Fitting a minibinder to a tapeworm profilin

An exposed stretch of beta sheet poses an awkward chemical problem. On the target, profilin from Mesocestoides corti, greasy side chains lie among charged and polar ones, with loops and helices alongside. A partner has to cover the nonpolar surface while compensating the polar groups for any water it displaces.

Here is the target: MSWDAILNSMLQYPKVTCGCLAGVDGVIWSSSPEFKPSQEDILKIVKVASSGQNESVSISGKKLITVRCGGNELSATGSEYAIHARVLTKAVVIAANSDPKNNPGVNCLLSTASCATANHLASSGF

And here is the starting design, a helical minibinder of 63 residues: SSEEEKQFQKILEEIKEEIEENGEGGEEIEVIVAQILDILERRGYPEIARKFRELLEKIKEQQ

Backbone model:
Amino acid sequence: MSWDAILNSMLQYPKVTCGCLAGVDGVIWSSSPEFKPSQEDILKIVKVASSGQNESVSISGKKLITVRCGGNELSATGSEYAIHARVLTKAVVIAANSDPKNNPGVNCLLSTASCATANHLASSGF
Amino acid sequence: SSEEEKQFQKILEEIKEEIEENGEGGEEIEVIVAQILDILERRGYPEIARKFRELLEKIKEQQ
């Protein structure tokens, strides 16, 4: 199954409108068309999720407030995006919603989607 | 847990500081505060949830 096919499966989860699969080095393997985190954005997400030291993160210059981090997970919310990230040995999975104003409570759905996708990747050695 | 509640207290103070320093973000800040309030209610943190609810109401009154 290709990286794009795995991403597309994650995007079928409720309220997941965008996202990406990347290496822990911040190199994107697959992303939805308008979801363009920089390498620096991804590296910060990996750092905060892994360290558990709560700091804000960003997606393409848009600030997100981190509401939970640690244990290789991160949930964050902002005005343009809400995200949940899961960090693995080689990969990071980011599920996102691009309309958080109209989707209260979305972070739990993003967690479900990103964790299911991450579990699939982990079973394949990533 | 007590540690997670302390983390949300820090987040609350950061938001208040951003409002004071940058002026009203208006609708954007309202969205963020409302989302955090929803998370706190789902996790069962009534004391810090009350503080976020009060902040949300103040933001709405100033709009």

All the structures and effects we will see come from computational predictions assessed at the interface, and none is measured. Each round makes its swaps in the best design so far, the incumbent, and is judged against it. Swaps always name binder residues. At the outset, the model cannot place the binder on the target with confidence.

Round one, p.Ile36Phe/p.Ile39Asp, is predicted to impair binding. Two branched hydrocarbon side chains in the binder's second helix give way to an aromatic ring and a negative charge. Neither design docks convincingly, so contacts cannot tell us why, and we keep the start.

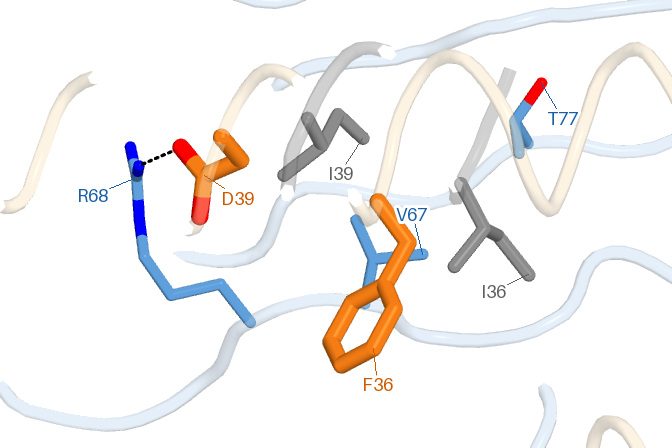
The swaps p.Ile36Phe/p.Ile39Asp with target Val67, Arg68 and Thr77, with old side chains in gray, new ones in orange and target residues in blue, as in all close-ups. Each close-up shows one of several predicted models, with close polar atoms joined by dashes; the discussion ignores those that don't recur across predictions.

In round two, p.Arg42Tyr leaves the design about as likely to bind, by the model. Trading a positive charge for an aromatic ring further along that helix does nothing to settle the binder's placement, and the swap is dropped.

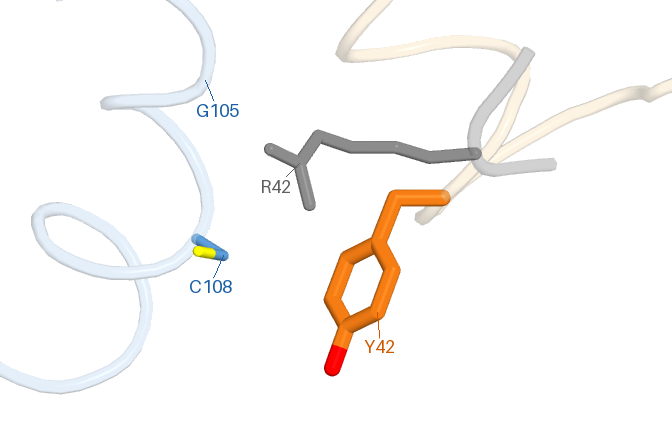
The swap p.Arg42Tyr with target Gly105 and Cys108.

Round three brings p.Gln7Asn/p.Ala34Arg/p.Glu61Ala, and predicted binding is essentially unchanged. These shorten an amide in the first helix, add a charge to the second and remove one from the third. There is still no reliable complex to inspect, and the incumbent stays.

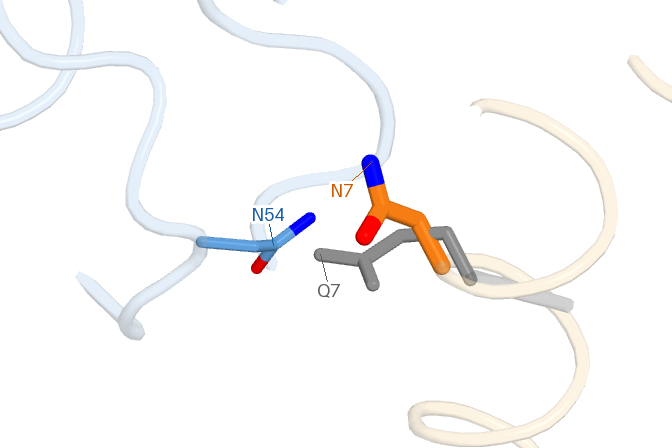
The swap p.Gln7Asn with target Asn54.

With p.Ile11Leu in round four, the modelled interaction gets weaker. Leucine is as large and greasy as isoleucine but branches one carbon further out. The docking remains too uncertain to explain the loss, and this first-helix swap is discarded.

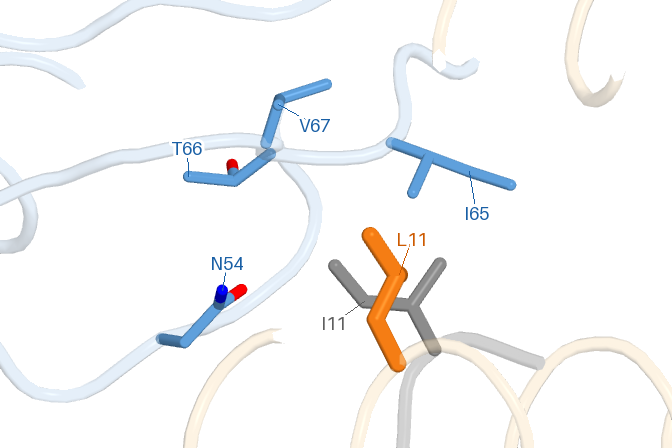
The swap p.Ile11Leu with target Asn54, Ile65, Thr66 and Val67.

Round five, p.Ile32Arg, is predicted to weaken binding. A long, charged side chain replaces a hydrophobic one in the second helix. That could be costly wherever water is excluded, though we have no trustworthy contacts to confirm it. The start holds.

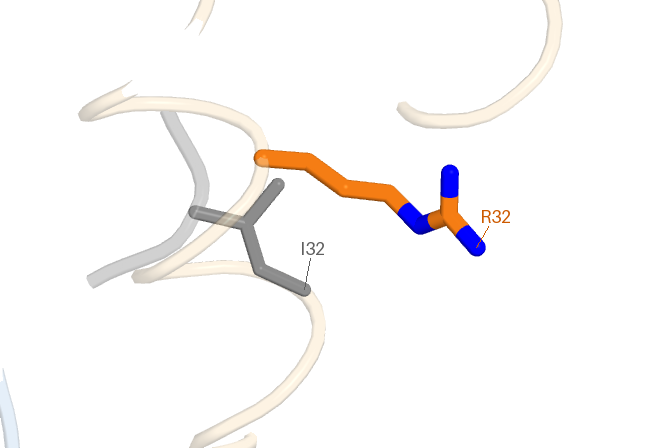
The swap p.Ile32Arg, with the old binder laid onto the new pose and no target residue near enough to draw.

After p.Phe8Tyr/p.Ile32Asn in round six, the design is less likely to bind, by the model, and is set aside. Both swaps add polarity, and the placement stays unresolved. Position 32 has now fared poorly with a charged and a neutral polar residue, though here the new hydroxyl at position 8 may share the blame.

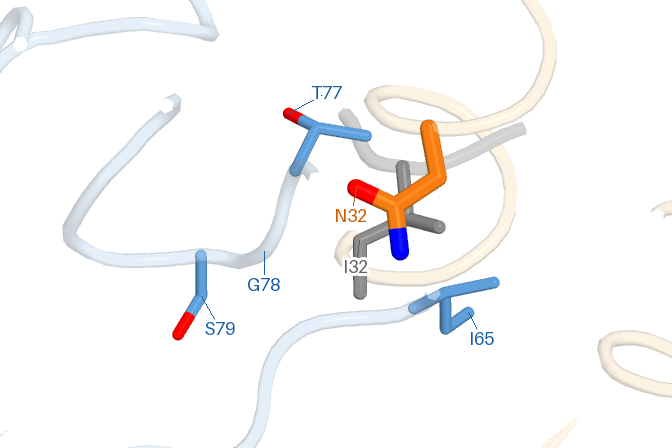
The swap p.Ile32Asn with target Ile65, Thr77, Gly78 and Ser79.

Round seven, p.Glu27Tyr/p.Glu28Ile/p.Asp38Glu, is predicted to impair binding. The second helix loses two acids and has a third lengthened. With no dependable docking, we cannot trace the effect to a contact, and the starting design remains the incumbent.

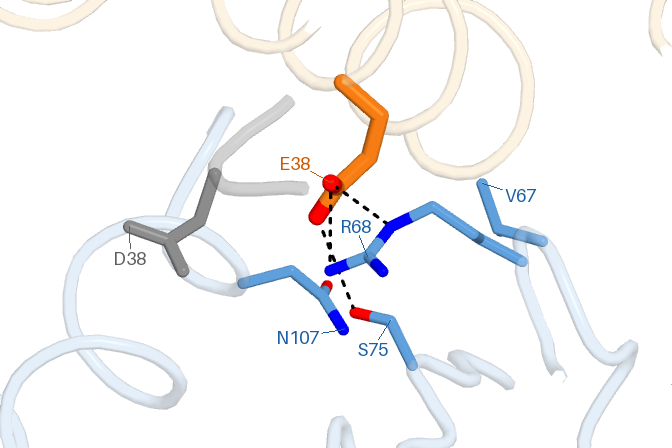
The swap p.Asp38Glu with target Val67, Arg68, Ser75 and Asn107, the old binder laid onto the new pose.

In round eight we have p.Gln7Asn/p.Ile11Ala/p.Gln35Gly, and the modelled interaction gets stronger. For the first time, the binder takes up a well-defined position. Its Asn7 hydrogen-bonds to Asn54 in a target loop and rests against Val67 on a target strand. Binder Ala11 only grazes the target's Ile65 and Thr66, while Gly35, in the second helix, makes no consistent contact.

All three side chains have shrunk, so perhaps less bulk lets the helices settle against the sheet. Asn7 brought no gain with different companions in round three, but no variant isolates any of these swaps. All three go forward.

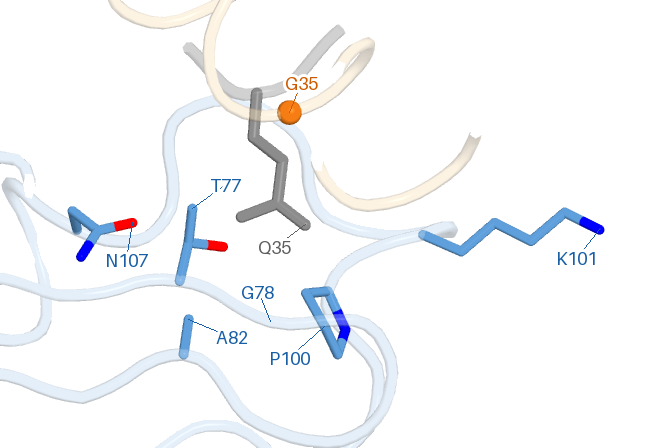
The swap p.Gln35Gly with target Thr77, Gly78, Ala82, Pro100, Lys101 and Asn107.

Round nine, p.Phe8Glu/p.Glu18Ala/p.Val31Ile, is predicted to weaken binding sharply. In the incumbent, Phe8 lies against target Val67, Glu18 forms a salt bridge with target Lys63, and Val31 nestles against target Ser79 and Lys101. The variant puts a charge at the first contact, removes the charge from the second and enlarges the third, and it no longer docks reliably. Any of these could be responsible, and none is kept.

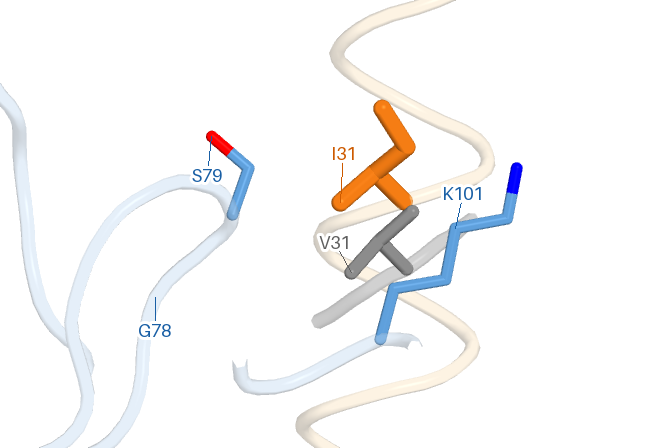
The swap p.Val31Ile with target Gly78, Ser79 and Lys101, the variant laid onto the earlier design's pose.

With p.Glu14Asn in round ten, the design is far more likely to bind, by the model. Glu14, in the first helix, hydrogen-bonded to target Ser56, whereas Asn14 bonds to Asn54 in the same loop. An amide can both donate and accept hydrogen bonds, and costs less to take out of water than a carboxylate. Losing the charge may also help near the target's Glu55. This becomes the incumbent.

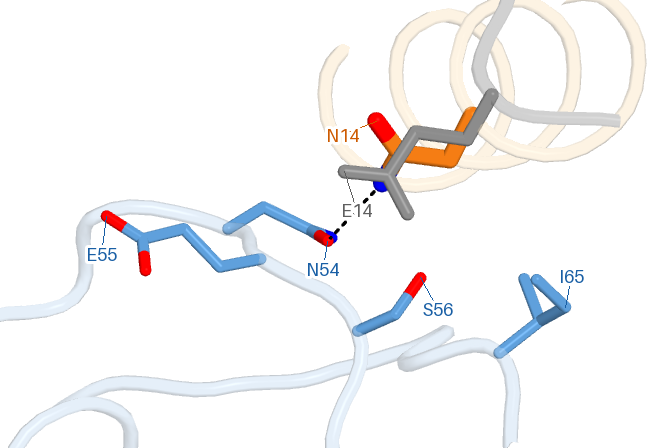
The swap p.Glu14Asn with target Asn54, Glu55, Ser56 and Ile65.

Round eleven is p.Phe8Tyr/p.Glu18Trp, and the modelled interaction gets much weaker. Tyr8 still lies on target Val67, and Trp18 still touches target Lys63, but the salt bridge is gone. New contacts, from binder Glu4 and Asn7 to target Arg68 and from binder Asp38 to target Gly105, do not compensate. The lost ion pair is a plausible cause, although the added hydroxyl may matter too. We keep Phe8 and Glu18.

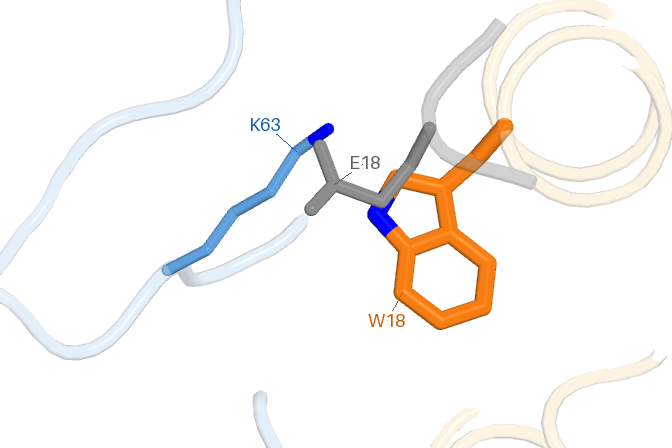
The swap p.Glu18Trp with target Lys63.

In round twelve, p.Glu18Gln/p.Ile36Val/p.Ile39Leu is predicted to impair binding severely. The incumbent's Ile36 sits on the target's strand residues Ile65, Val67 and Thr77, while its Ile39 brushes Val67 and Asn107. The variant trims one, reshapes the other and neutralizes the partner of Lys63, and its placement becomes uncertain. It is rejected. Every replacement of Glu18 has accompanied a large loss, though always alongside other swaps.

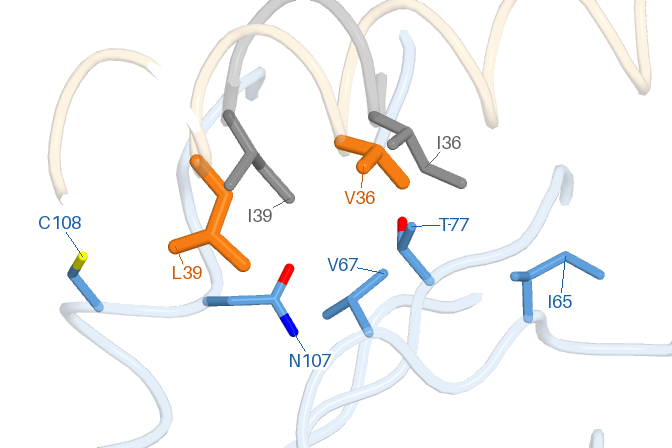
The swaps p.Ile36Val/p.Ile39Leu with target Ile65, Val67, Thr77, Asn107 and Cys108.

Round thirteen, p.Ile15Val, makes the design much less likely to bind, by the model. Both residues touch target Ile65 from the first helix, but valine is one carbon shorter. Elsewhere, binder Glu4 gains a salt bridge to target Arg68, Phe8 meets that same arginine, and Asn7 hydrogen-bonds to the backbone of target Cys69. The contacts alone do not explain so large a loss, but a looser fit over Ile65 may shift the helix. Ile15 stays.

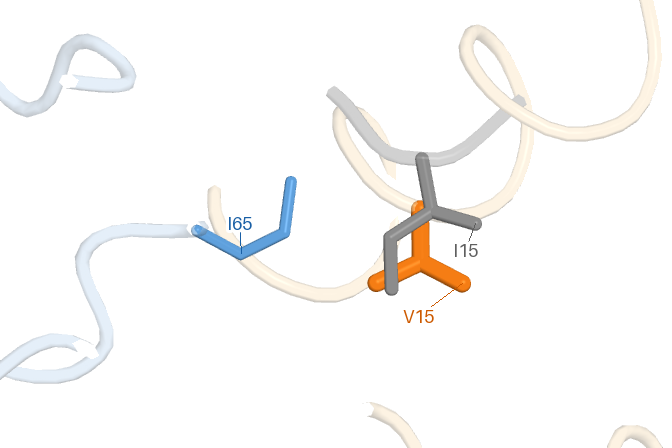
The swap p.Ile15Val with target Ile65.

Round fourteen, p.Asp38Ala, is predicted to strengthen binding greatly. Asp38, in the second helix, leaned on target Pro104 and hydrogen-bonded to the backbone of Gly105 in the same loop. Alanine keeps the proline contact and gives up the bond. Presumably that bond did not repay the cost of partly burying a charge, while a methyl group suits both the proline ring and the binder's own helix. The swap is carried forward.

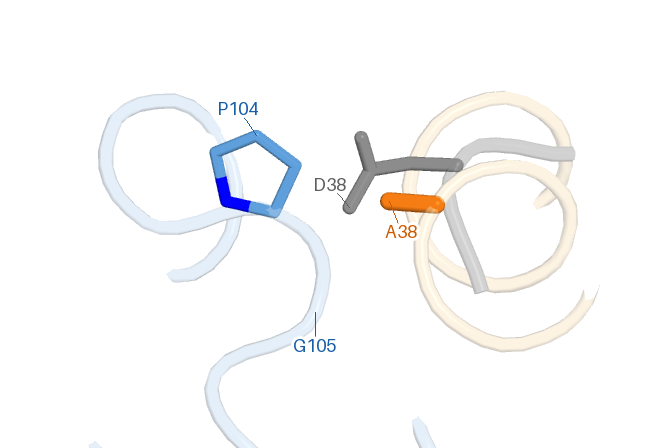
The swap p.Asp38Ala with target Pro104 and Gly105.

With p.Lys10Asn/p.Ala11Lys in round fifteen, the modelled interaction gets far weaker. Binder Lys10 had rested on target Asn54, and Ala11 had lightly touched target Ile65, Thr66 and Val67. Now the model cannot dock the binder with any assurance. A long, charged lysine may not fit so close to the strand, consistent with position 11 preferring something small, but shortening residue 10 could also contribute. The incumbent stands.

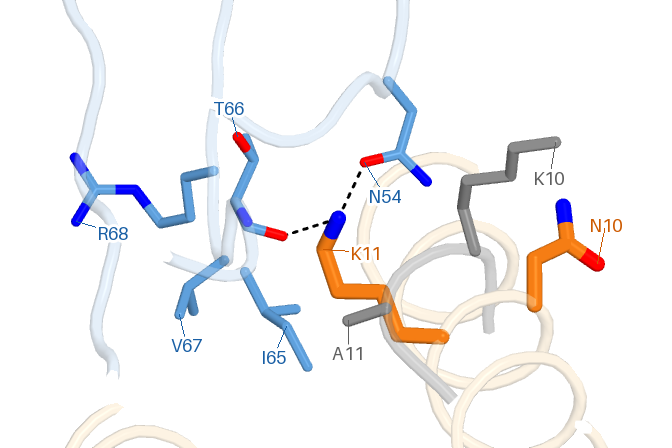
The swaps p.Lys10Asn/p.Ala11Lys with target Asn54, Ile65, Thr66, Val67 and Arg68.

Round sixteen, p.Ala34Arg/p.Arg42Gln, is predicted to improve binding. Position 34 only skims target Pro104, as alanine or arginine. Arg42 had no lasting contact, whereas Gln42 lies against target Gly105 and hydrogen-bonds to its backbone, so a neutral group now engages the loop that Asp38 once bonded to. That suggests glutamine contributes, but the swaps are not tested separately. Both are kept.

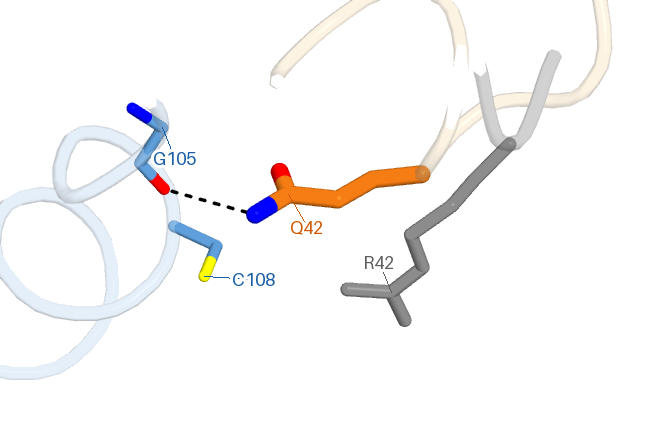
The swap p.Arg42Gln with target Gly105 and Cys108.

This incumbent is the best design overall. It carries p.Gln7Asn/p.Ile11Ala/p.Glu14Asn/p.Ala34Arg/p.Gln35Gly/p.Asp38Ala/p.Arg42Gln, has a confidently modelled interface, and is far more likely to bind than the start, by the model.

Its sequence is: SSEEEKNFQKALENIKEEIEENGEGGEEIEVIVRGILAILEQRGYPEIARKFRELLEKIKEQQ

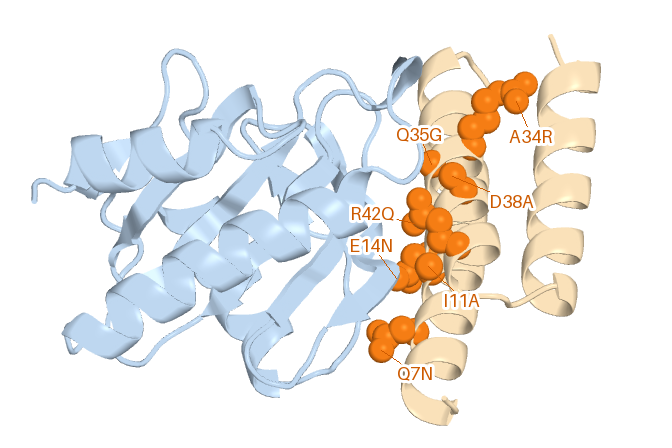
The final complex, with the target pale blue, the binder pale orange and side chains that differ from the start as orange spheres.

So what does this target want? The predictions favor a closely fitted hydrophobic center over its Ile65, Val67 and Thr77, supplied by binder Phe8, Ile15, Ile32 and Ile36. Binder Val31 and Ile39 extend that cover toward target Pro100 and Asn107. Small residues at binder positions 11 and 35 appear to leave room for the approach, although they were introduced together.

Around that center, the predictions favor neutral side chains at the target's loops: binder Asn7 and Asn14 for Asn54, Ala38 for Pro104, and Gln42 for the Gly105 backbone. Acids suit the places where a target lysine can answer them, with binder Glu18 pairing with Lys63 and Glu27 with Lys101.

The models argue against acids at binder positions 14 and 38, a shorter side chain at 15 and a polar one at 32. More tentatively, they discourage bulk at 11 and loss of the charge at 18. They also warn against judging a swap by its new contacts, since a design here can gain a salt bridge and fare much worse, or give up a hydrogen bond and fare much better.